The target was the sulfurtransferase complex subunit TusC.

Target sequence: MHLAFLLRHPPYSKQHAREGLEAALAAAAFGQEISLYFMGDGVLQLLPEQKAAQLAAKDTSKMLQALDMYDIENVYVDRTSLQARGIPEDALAIKCTAIDSKQIRHQLATAQQVFCF

Starting minibinder sequence: SEEQERLEEELRERITEFARDFKEDAKEIREEGKRVAESGDPDEAERYRRDAIMLILRFIDFRARLAADLRDGGFSREIIRDVLVFLYAKIFR

This is the structural model for those sequences.
Amino acid sequence: MHLAFLLRHPPYSKQHAREGLEAALAAAAFGQEISLYFMGDGVLQLLPEQKAAQLAAKDTSKMLQALDMYDIENVYVDRTSLQARGIPEDALAIKCTAIDSKQIRHQLATAQQVFCF
Amino acid sequence: SEEQERLEEELRERITEFARDFKEDAKEIREEGKRVAESGDPDEAERYRRDAIMLILRFIDFRARLAADLRDGGFSREIIRDVLVFLYAKIFR
């Protein structure tokens, strides 16, 4: 079953950011097919570990590293949100696919459930 | 401090109970998924979908309540980390 997780909170709002990643990891751990979508301030969760530590968001950075261990390969980031914040696509801490907001909306419409964080 | 020790113990007990129930239900739901994959029965598929979504919502709710209690408890950074590590060990192992 395909589940989509829309992550919109910055890493310094620790509990909101952690809740989204933790829920995605829990769903993957019990065998669900997961896609992640980073939008808005959520794109700040993808900053390199050195910047994450400066923002007191080290725990979120560790959880991003766990995505690969749980075979979560469908990781997307909103290009418009990166551009609005001056973040280059090649400066992100993990491999993900930058796509347009229209494409995100289209893909979310095909998910069997969308969880927003 | 004595009240914080009692709260921490309560949180760890709540985590243990939740994790046991979550893992048991997750195991049952995985078996439902296998049966649906083999049978293709639409009624079983819908029940499987509902059960999986409800389990995730239970995790989201539990985690949000735990976060609130950790904020309100005034715990040291070390204790907060230890409680979260305990949660992860119980859920992901």

Every structure and binding effect described here was predicted by computation, not measured.

Relative to the starting design, the first reference, Y88L was predicted to make the interaction with the target stronger. The starting binder could not be placed reliably on TusC, whereas the variant could, with Leu88 of its third helix against the target's Glu22 and Leu25. A compact hydrocarbon side chain plausibly suited the target leucine and the nonpolar stem of the glutamate, though this did not show that tyrosine could never fit. The variant became the reference.

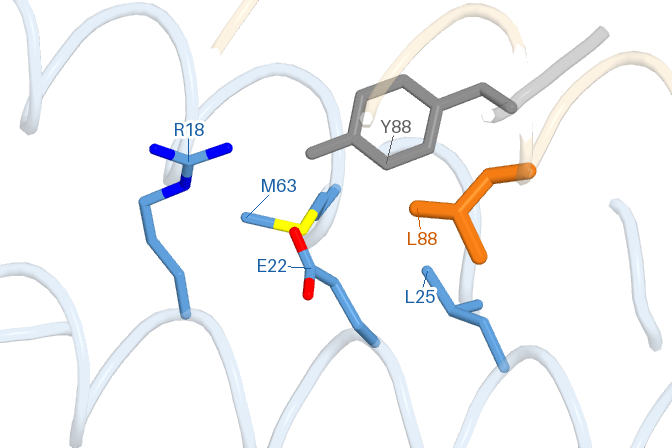
Y88L is shown with the old side chain in gray, the new one in orange, and target Arg18, Glu22, Leu25 and Met63 in blue. Each close-up shows one of several predicted models, with close polar atoms joined by dashes; some don't hold up in repeat predictions, and the text doesn't count them.

After R71L, the modelled binder held on about as tightly as the reference did. Arg71, in helix 2, had only grazed the target's Gln15, and leucine found no lasting partner. Binder Ile91 also lost contact with target Ala26. Neither contact seemed to contribute much, and the substitution was not kept.

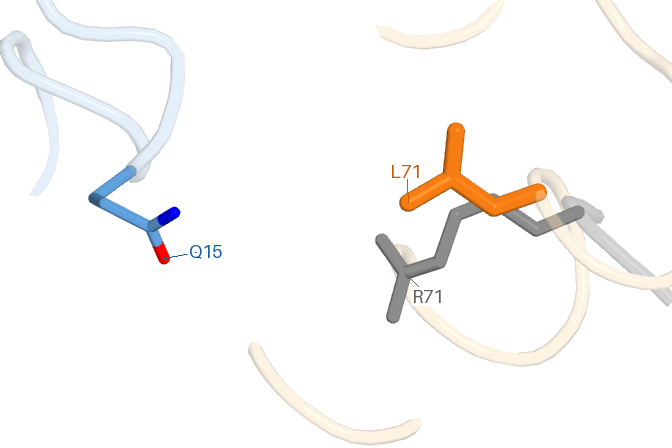
R71L is shown beside target Gln15.

Modelling suggested that, upon A52W, the binder lost much of its affinity. Ala52, in helix 2, had lain just within reach of the target's Met1, Phe30 and Gln32; with tryptophan, no dependable binding arrangement emerged. There was probably no room for an indole ring, a reminder that light contact need not mean an empty pocket. Alanine stayed.

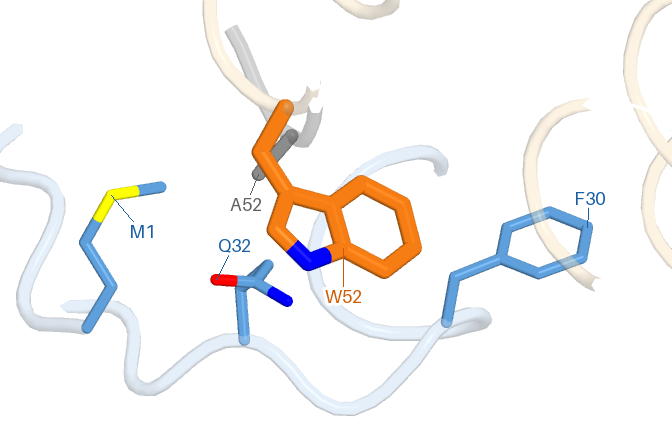
A52W is shown among target Met1, Phe30 and Gln32.

According to the structural model, R49A with R63S greatly decreased binding. In helix 2, Arg49 had rested on the target's Met1, while Arg63 had formed salt bridges with target Glu19 and Glu22, despite the like charge of target Arg18 nearby. The variant had no well-defined placement. Losing those bridges was a plausible cause, but the two substitutions were not separated, and both were discarded.

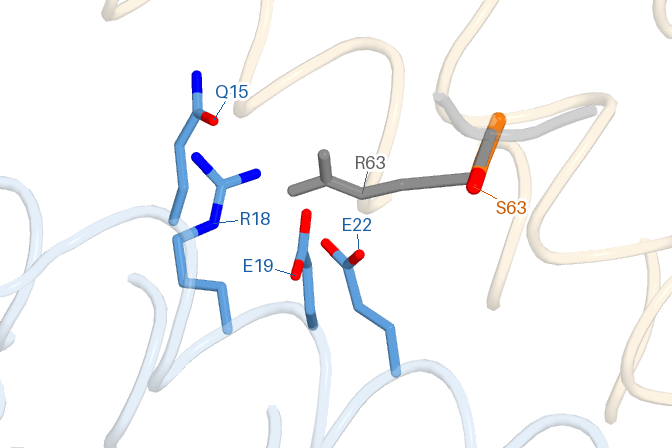
R63S is laid onto the earlier design's pose, with target Gln15, Arg18, Glu19 and Glu22.

The computed affinity of the L55E variant was on par with that of the reference. Leucine and glutamate alike leaned from helix 2 onto the target's Phe30, the glutamate perhaps using its methylene groups. Elsewhere, binder Ala26 and Phe92 gained contacts with target Ala29 and Ala28, respectively, while binder Tyr48 and Ile91 lost theirs with target Met1 and Ala26. The reference kept Leu55.

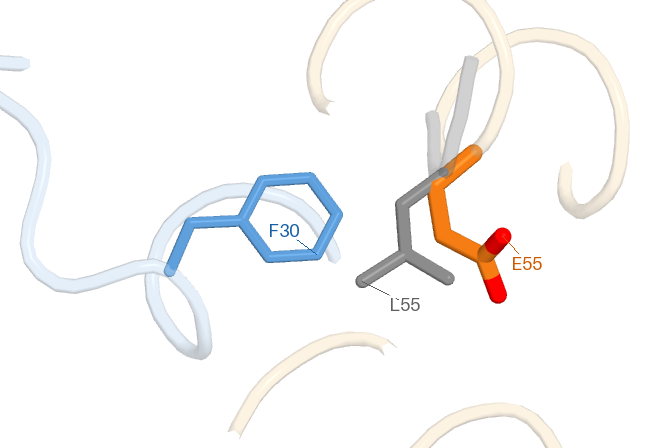
L55E is shown next to target Phe30.

In the variant combining A26P and L88Y, the predicted interaction was preserved. Proline in helix 1 met the target's Phe30 as alanine had, but the binder shifted, and the restored Tyr88 lay against target Tyr70 instead of Glu22 and Leu25. Binder Phe59 gained contact with target Phe30 as binder Phe22 lost it. Tyrosine could thus be accommodated, at least alongside Pro26 and in a different pose. Neither substitution was carried forward.

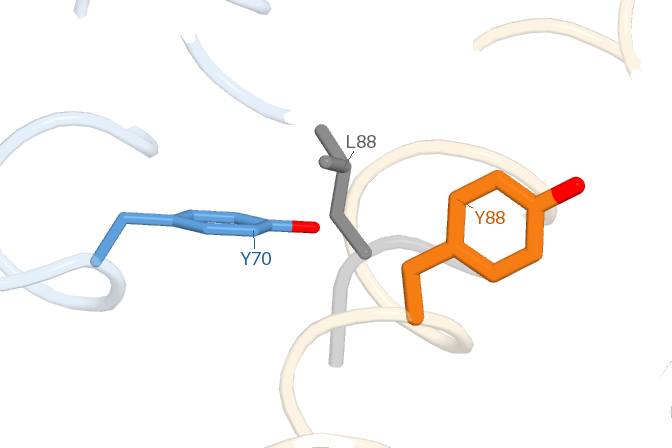
L88Y is shown near target Tyr70, with the old binder laid onto the new pose.

Relative to the reference, R30E with I91N made the computed interaction far weaker. Arg30, in helix 1, had hydrogen-bonded to the backbone of target Ala29 and lain against target Phe30, while Ile91, in helix 3, had covered target Ala26. The variant's position on TusC was uncertain. Glutamate cannot replace arginine as a hydrogen-bond donor, and asparagine is a poor partner for a methyl group, so either could have been responsible. Both were dropped.

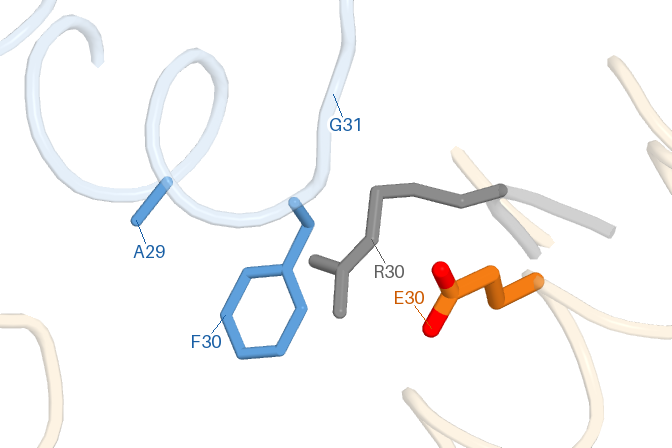
R30E is shown with target Ala29, Phe30 and Gly31.

After F59N, the binder was expected to hold on far more loosely than the reference. From helix 2, the Phe59 ring had spread across the target's Glu22, Ala23 and Ala26, and without it no reliable complex was found. Alanines leave a helix face shallow and nonpolar, which likely favored a broad ring over a small polar amide. Phe59 was retained.

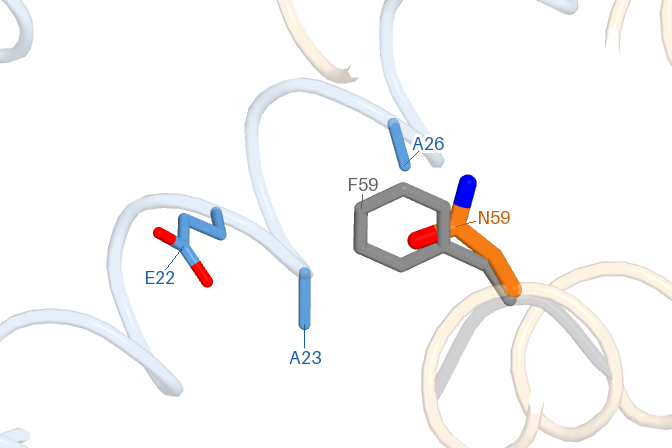
F59N is laid onto the earlier design's pose, with target Glu22, Ala23 and Ala26.

Modelling suggested that, upon F59L, the binder suffered a large loss of affinity. Leucine kept the position hydrophobic, yet the binder again lacked a clear placement. Hydrophobicity alone was apparently insufficient: the patch at target Glu22, Ala23 and Ala26 seemed to require the size or flatness of phenylalanine. The reference was unchanged.

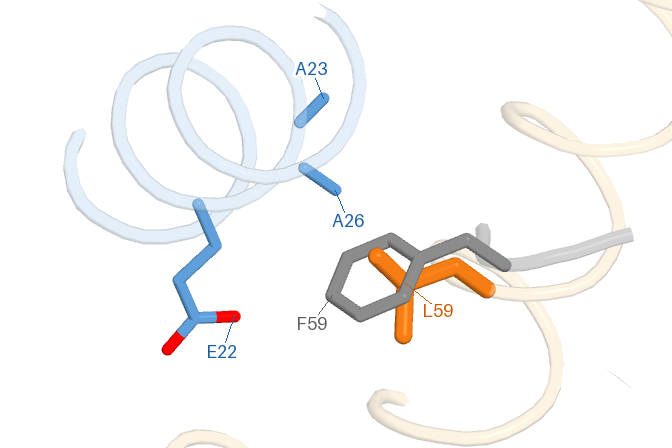
F59L is shown beside target Glu22, Ala23 and Ala26.

According to the structural model, R30Q with R77D increased binding. Binder Gln30 still lay against the target's Phe30 and now hydrogen-bonded to that residue's backbone instead of Ala29's. In helix 3, Arg77 had put a positive charge beside target Lys14, whereas Asp77 kept the contact and formed a salt bridge. Turning repulsion into attraction was an appealing explanation, although neither substitution was tested alone. Binder Ile91 lost contact with target Ala26. This variant became the reference.

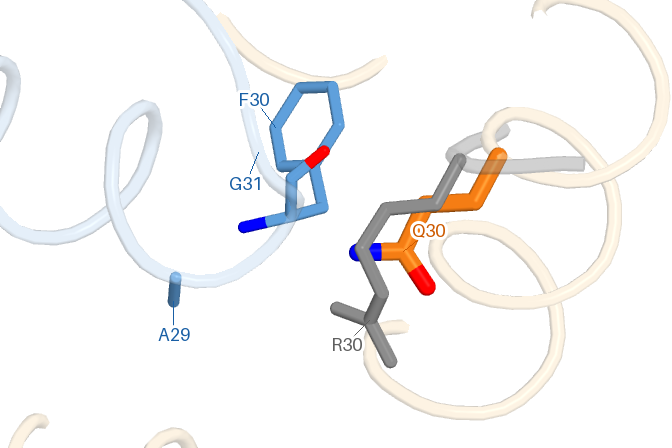
R30Q is shown with target Ala29, Phe30 and Gly31.

The computed affinity of the variant carrying F59M and L88F declined steeply relative to the reference. Binder Phe59 had covered target Glu22, Ala23 and Ala26, and binder Leu88 had also touched that glutamate; the variant yielded no trustworthy pose. Given the earlier replacements at position 59, losing the ring could have been enough, so little was learned about Phe88. Neither substitution was kept.

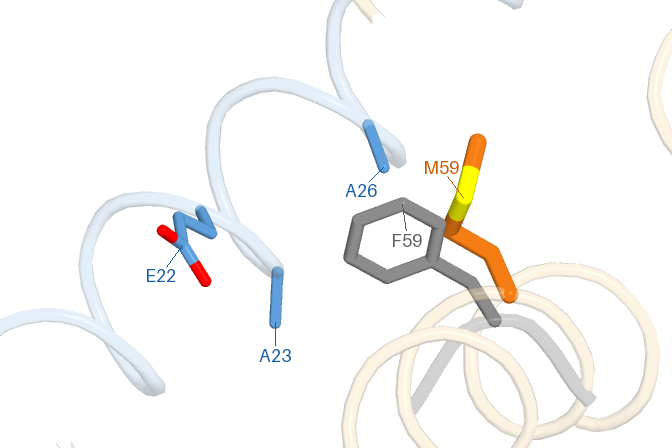
F59M is laid onto the earlier design's pose, with target Glu22, Ala23 and Ala26.

In the variant with A26R and R49T, the predicted interaction was weakened. Binder Arg26 reached the target's Ala29 as well as Phe30. Binder Thr49 touched target Met1 and Gln112 but lacked the arginine's hydrogen bond to the Gln112 backbone. Binder Gln30 and Tyr48 gained hydrogen bonds to the target backbone, yet binder Phe22 and Gln30 no longer packed against target Phe30, nor binder Phe92 against target Ala29. The lost packing may have outweighed the gains, and the pair was set aside.

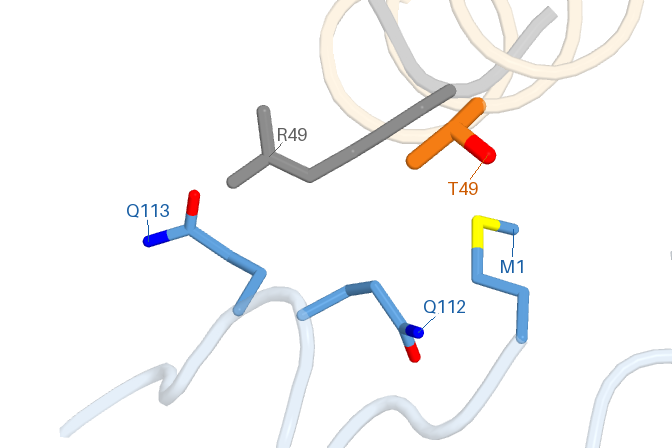
R49T is shown among target Met1, Gln112 and Gln113.

Relative to the reference, L55F made the modelled interaction much weaker. Binder Leu55 had sat against the target's Phe30, and with phenylalanine the complex could no longer be placed with confidence. Since glutamate had been tolerated here, the likely problem was the bulk of a rigid ring among the binder side chains already surrounding Phe30. Leucine remained.

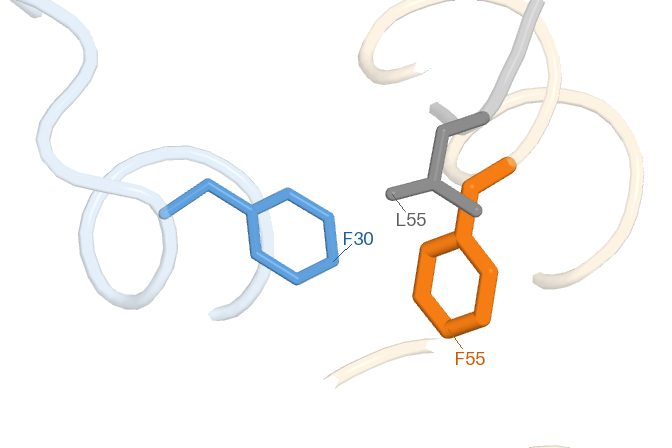
L55F is shown next to target Phe30.

After I80Y and L84R, the binder was predicted to hold on more loosely than the reference. Both original helix 3 residues had only brushed the target. Tyr80 now hydrogen-bonded to target Gln15, and Arg84 formed salt bridges with target Glu22 and Asp59 but came close to target Arg18. That repulsion may have offset the new bonds, as may contacts lost between binder Ile29, Tyr48 and Asp77 and target Phe30, Gln32 and Lys14, respectively. Both substitutions were discarded.

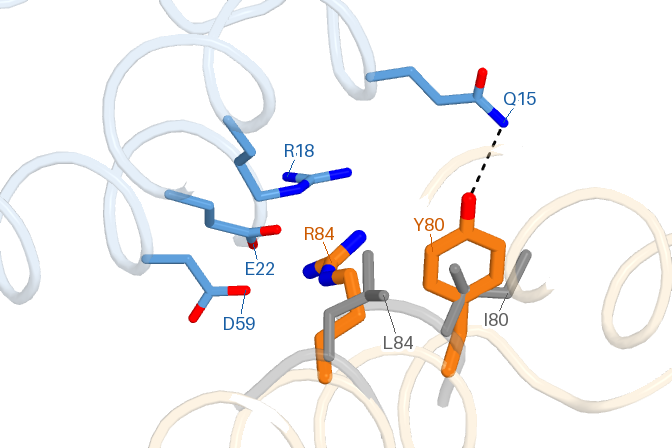
I80Y and L84R are shown with target Gln15, Arg18, Glu22 and Asp59.

Modelling suggested that, upon F92L, the binder gained a great deal of affinity. Near the end of helix 3, Phe92 had touched the target's Leu25, Ala29 and Tyr70. Leucine kept the Leu25 and Tyr70 contacts, and its backbone hydrogen-bonded to Tyr70. Binder Ala67 and Leu84 also settled against target Gln15, and binder Leu88 against target Met63, although binder Arg63 lost its salt bridge to target Glu19. The smaller side chain may have let the helix seat more closely. This variant became the reference.

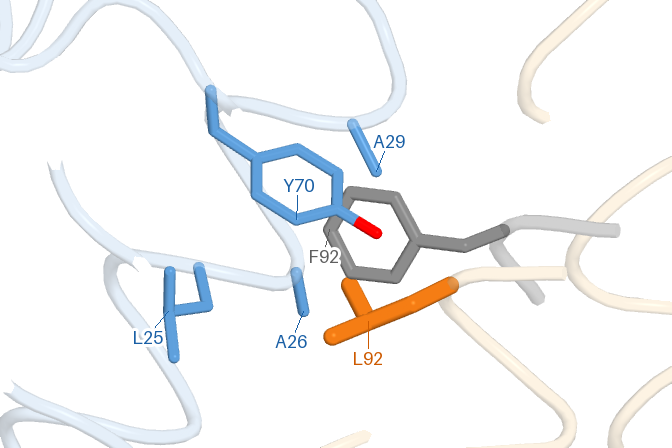
F92L is shown among target Leu25, Ala26, Ala29 and Tyr70.

According to the structural model, A26G with R49Q left binding essentially unaffected. Binder Gly26 only skimmed the target's Phe30, where alanine had rested, while Gln49 kept the arginine's contact with target Met1. Binder Phe22, Gln30 and Tyr48 gained contacts, perhaps balancing those that binder Ala67, Arg71 and Leu84 lost with target Gln15. A positive charge at position 49 seemed dispensable in this setting, but the reference stood.

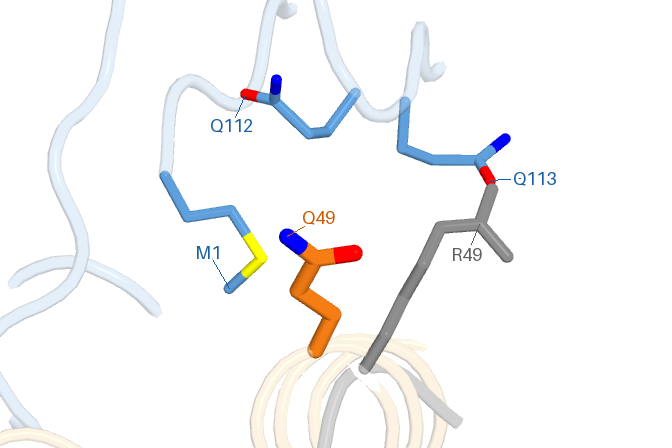
R49Q is shown among target Met1, Gln112 and Gln113.

The computed affinity of the F22P variant fell far below that of the reference. Binder Phe22 had met the target's Phe30, and the variant had no convincing binding mode. Proline both removed an aromatic contact and deprived helix 1 of a backbone hydrogen-bond donor, and either could explain the result. Phe22 was kept.

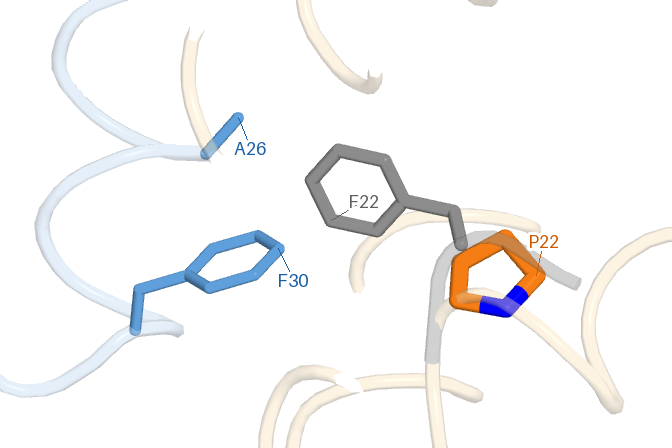
F22P is shown beside target Ala26 and Phe30.

In the variant with R81S and V85D, the predicted interaction was strengthened. In helix 3, Arg81 had lain against target Arg18 and formed a salt bridge with target Asp59, which Val85 also touched. Ser81 instead hydrogen-bonded to the target's Gln15 and Asp59 and, through a backbone hydrogen bond, to Arg18. Asp85 formed salt bridges with target Arg18 and Lys62, despite lying near Asp59. Binder Ile60 also gained contact with target Phe115. The pair appeared to suit this polar patch, though neither substitution could be credited alone, and both were kept.

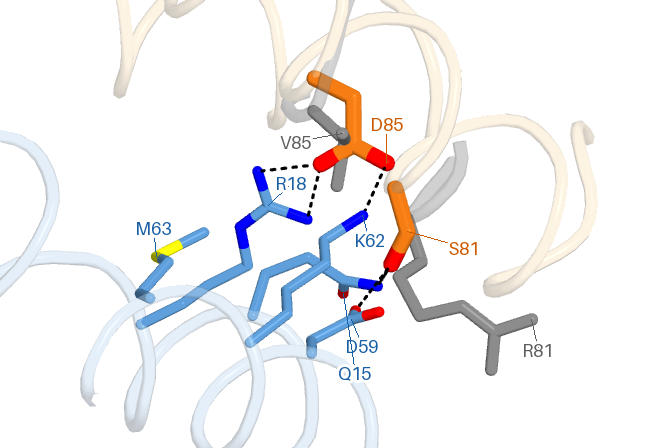
R81S and V85D are shown with target Gln15, Arg18, Asp59, Lys62 and Met63.

This last variant was the best overall. It carried R30Q, R77D, R81S, V85D, Y88L and F92L, had a confidently modelled interface, and was predicted to bind far better than the starting design.

Final sequence: SEEQERLEEELRERITEFARDFKEDAKEIQEEGKRVAESGDPDEAERYRRDAIMLILRFIDFRARLAADLRDGGFSDEIISDVLDFLLAKILR

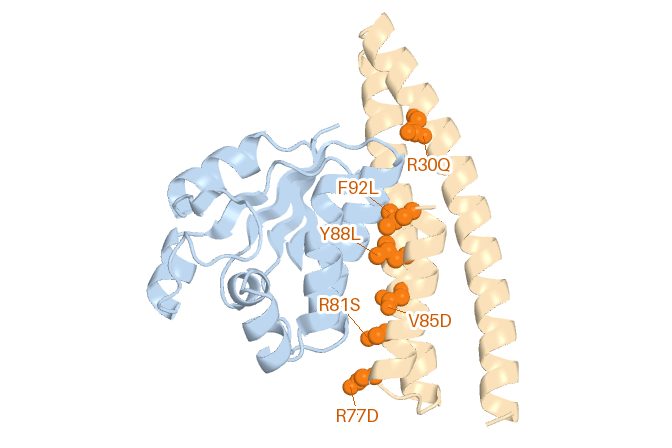
The final complex is shown with the target in pale blue, the binder in pale orange, and side chains that differ from the start as orange spheres.

The predictions favored a binder that fitted the nonpolar surface of TusC without crowding it. Target Phe30 was surrounded by binder Phe22, Ala26, Ile29, Gln30, Leu55 and Ile56, while binder Ile56, Leu57 and Ile60, never varied, covered target Phe115. Binder position 59 called for phenylalanine over target Glu22, Ala23 and Ala26. Leucines were favored at binder positions 88 and 92, against target Leu25, Met63 and Tyr70.

On the polar side, the predictions favored complementary charges and hydrogen bonds, though the evidence came from paired substitutions: binder Arg63 facing target Glu22, binder Asp77 facing target Lys14, and binder Ser81 and Asp85 among target Gln15, Arg18, Asp59 and Lys62. They argued against bulky rings at binder positions 52 and 55, proline at 22, removing the ring at 59, and adding polar contacts at the expense of packing around target Phe30.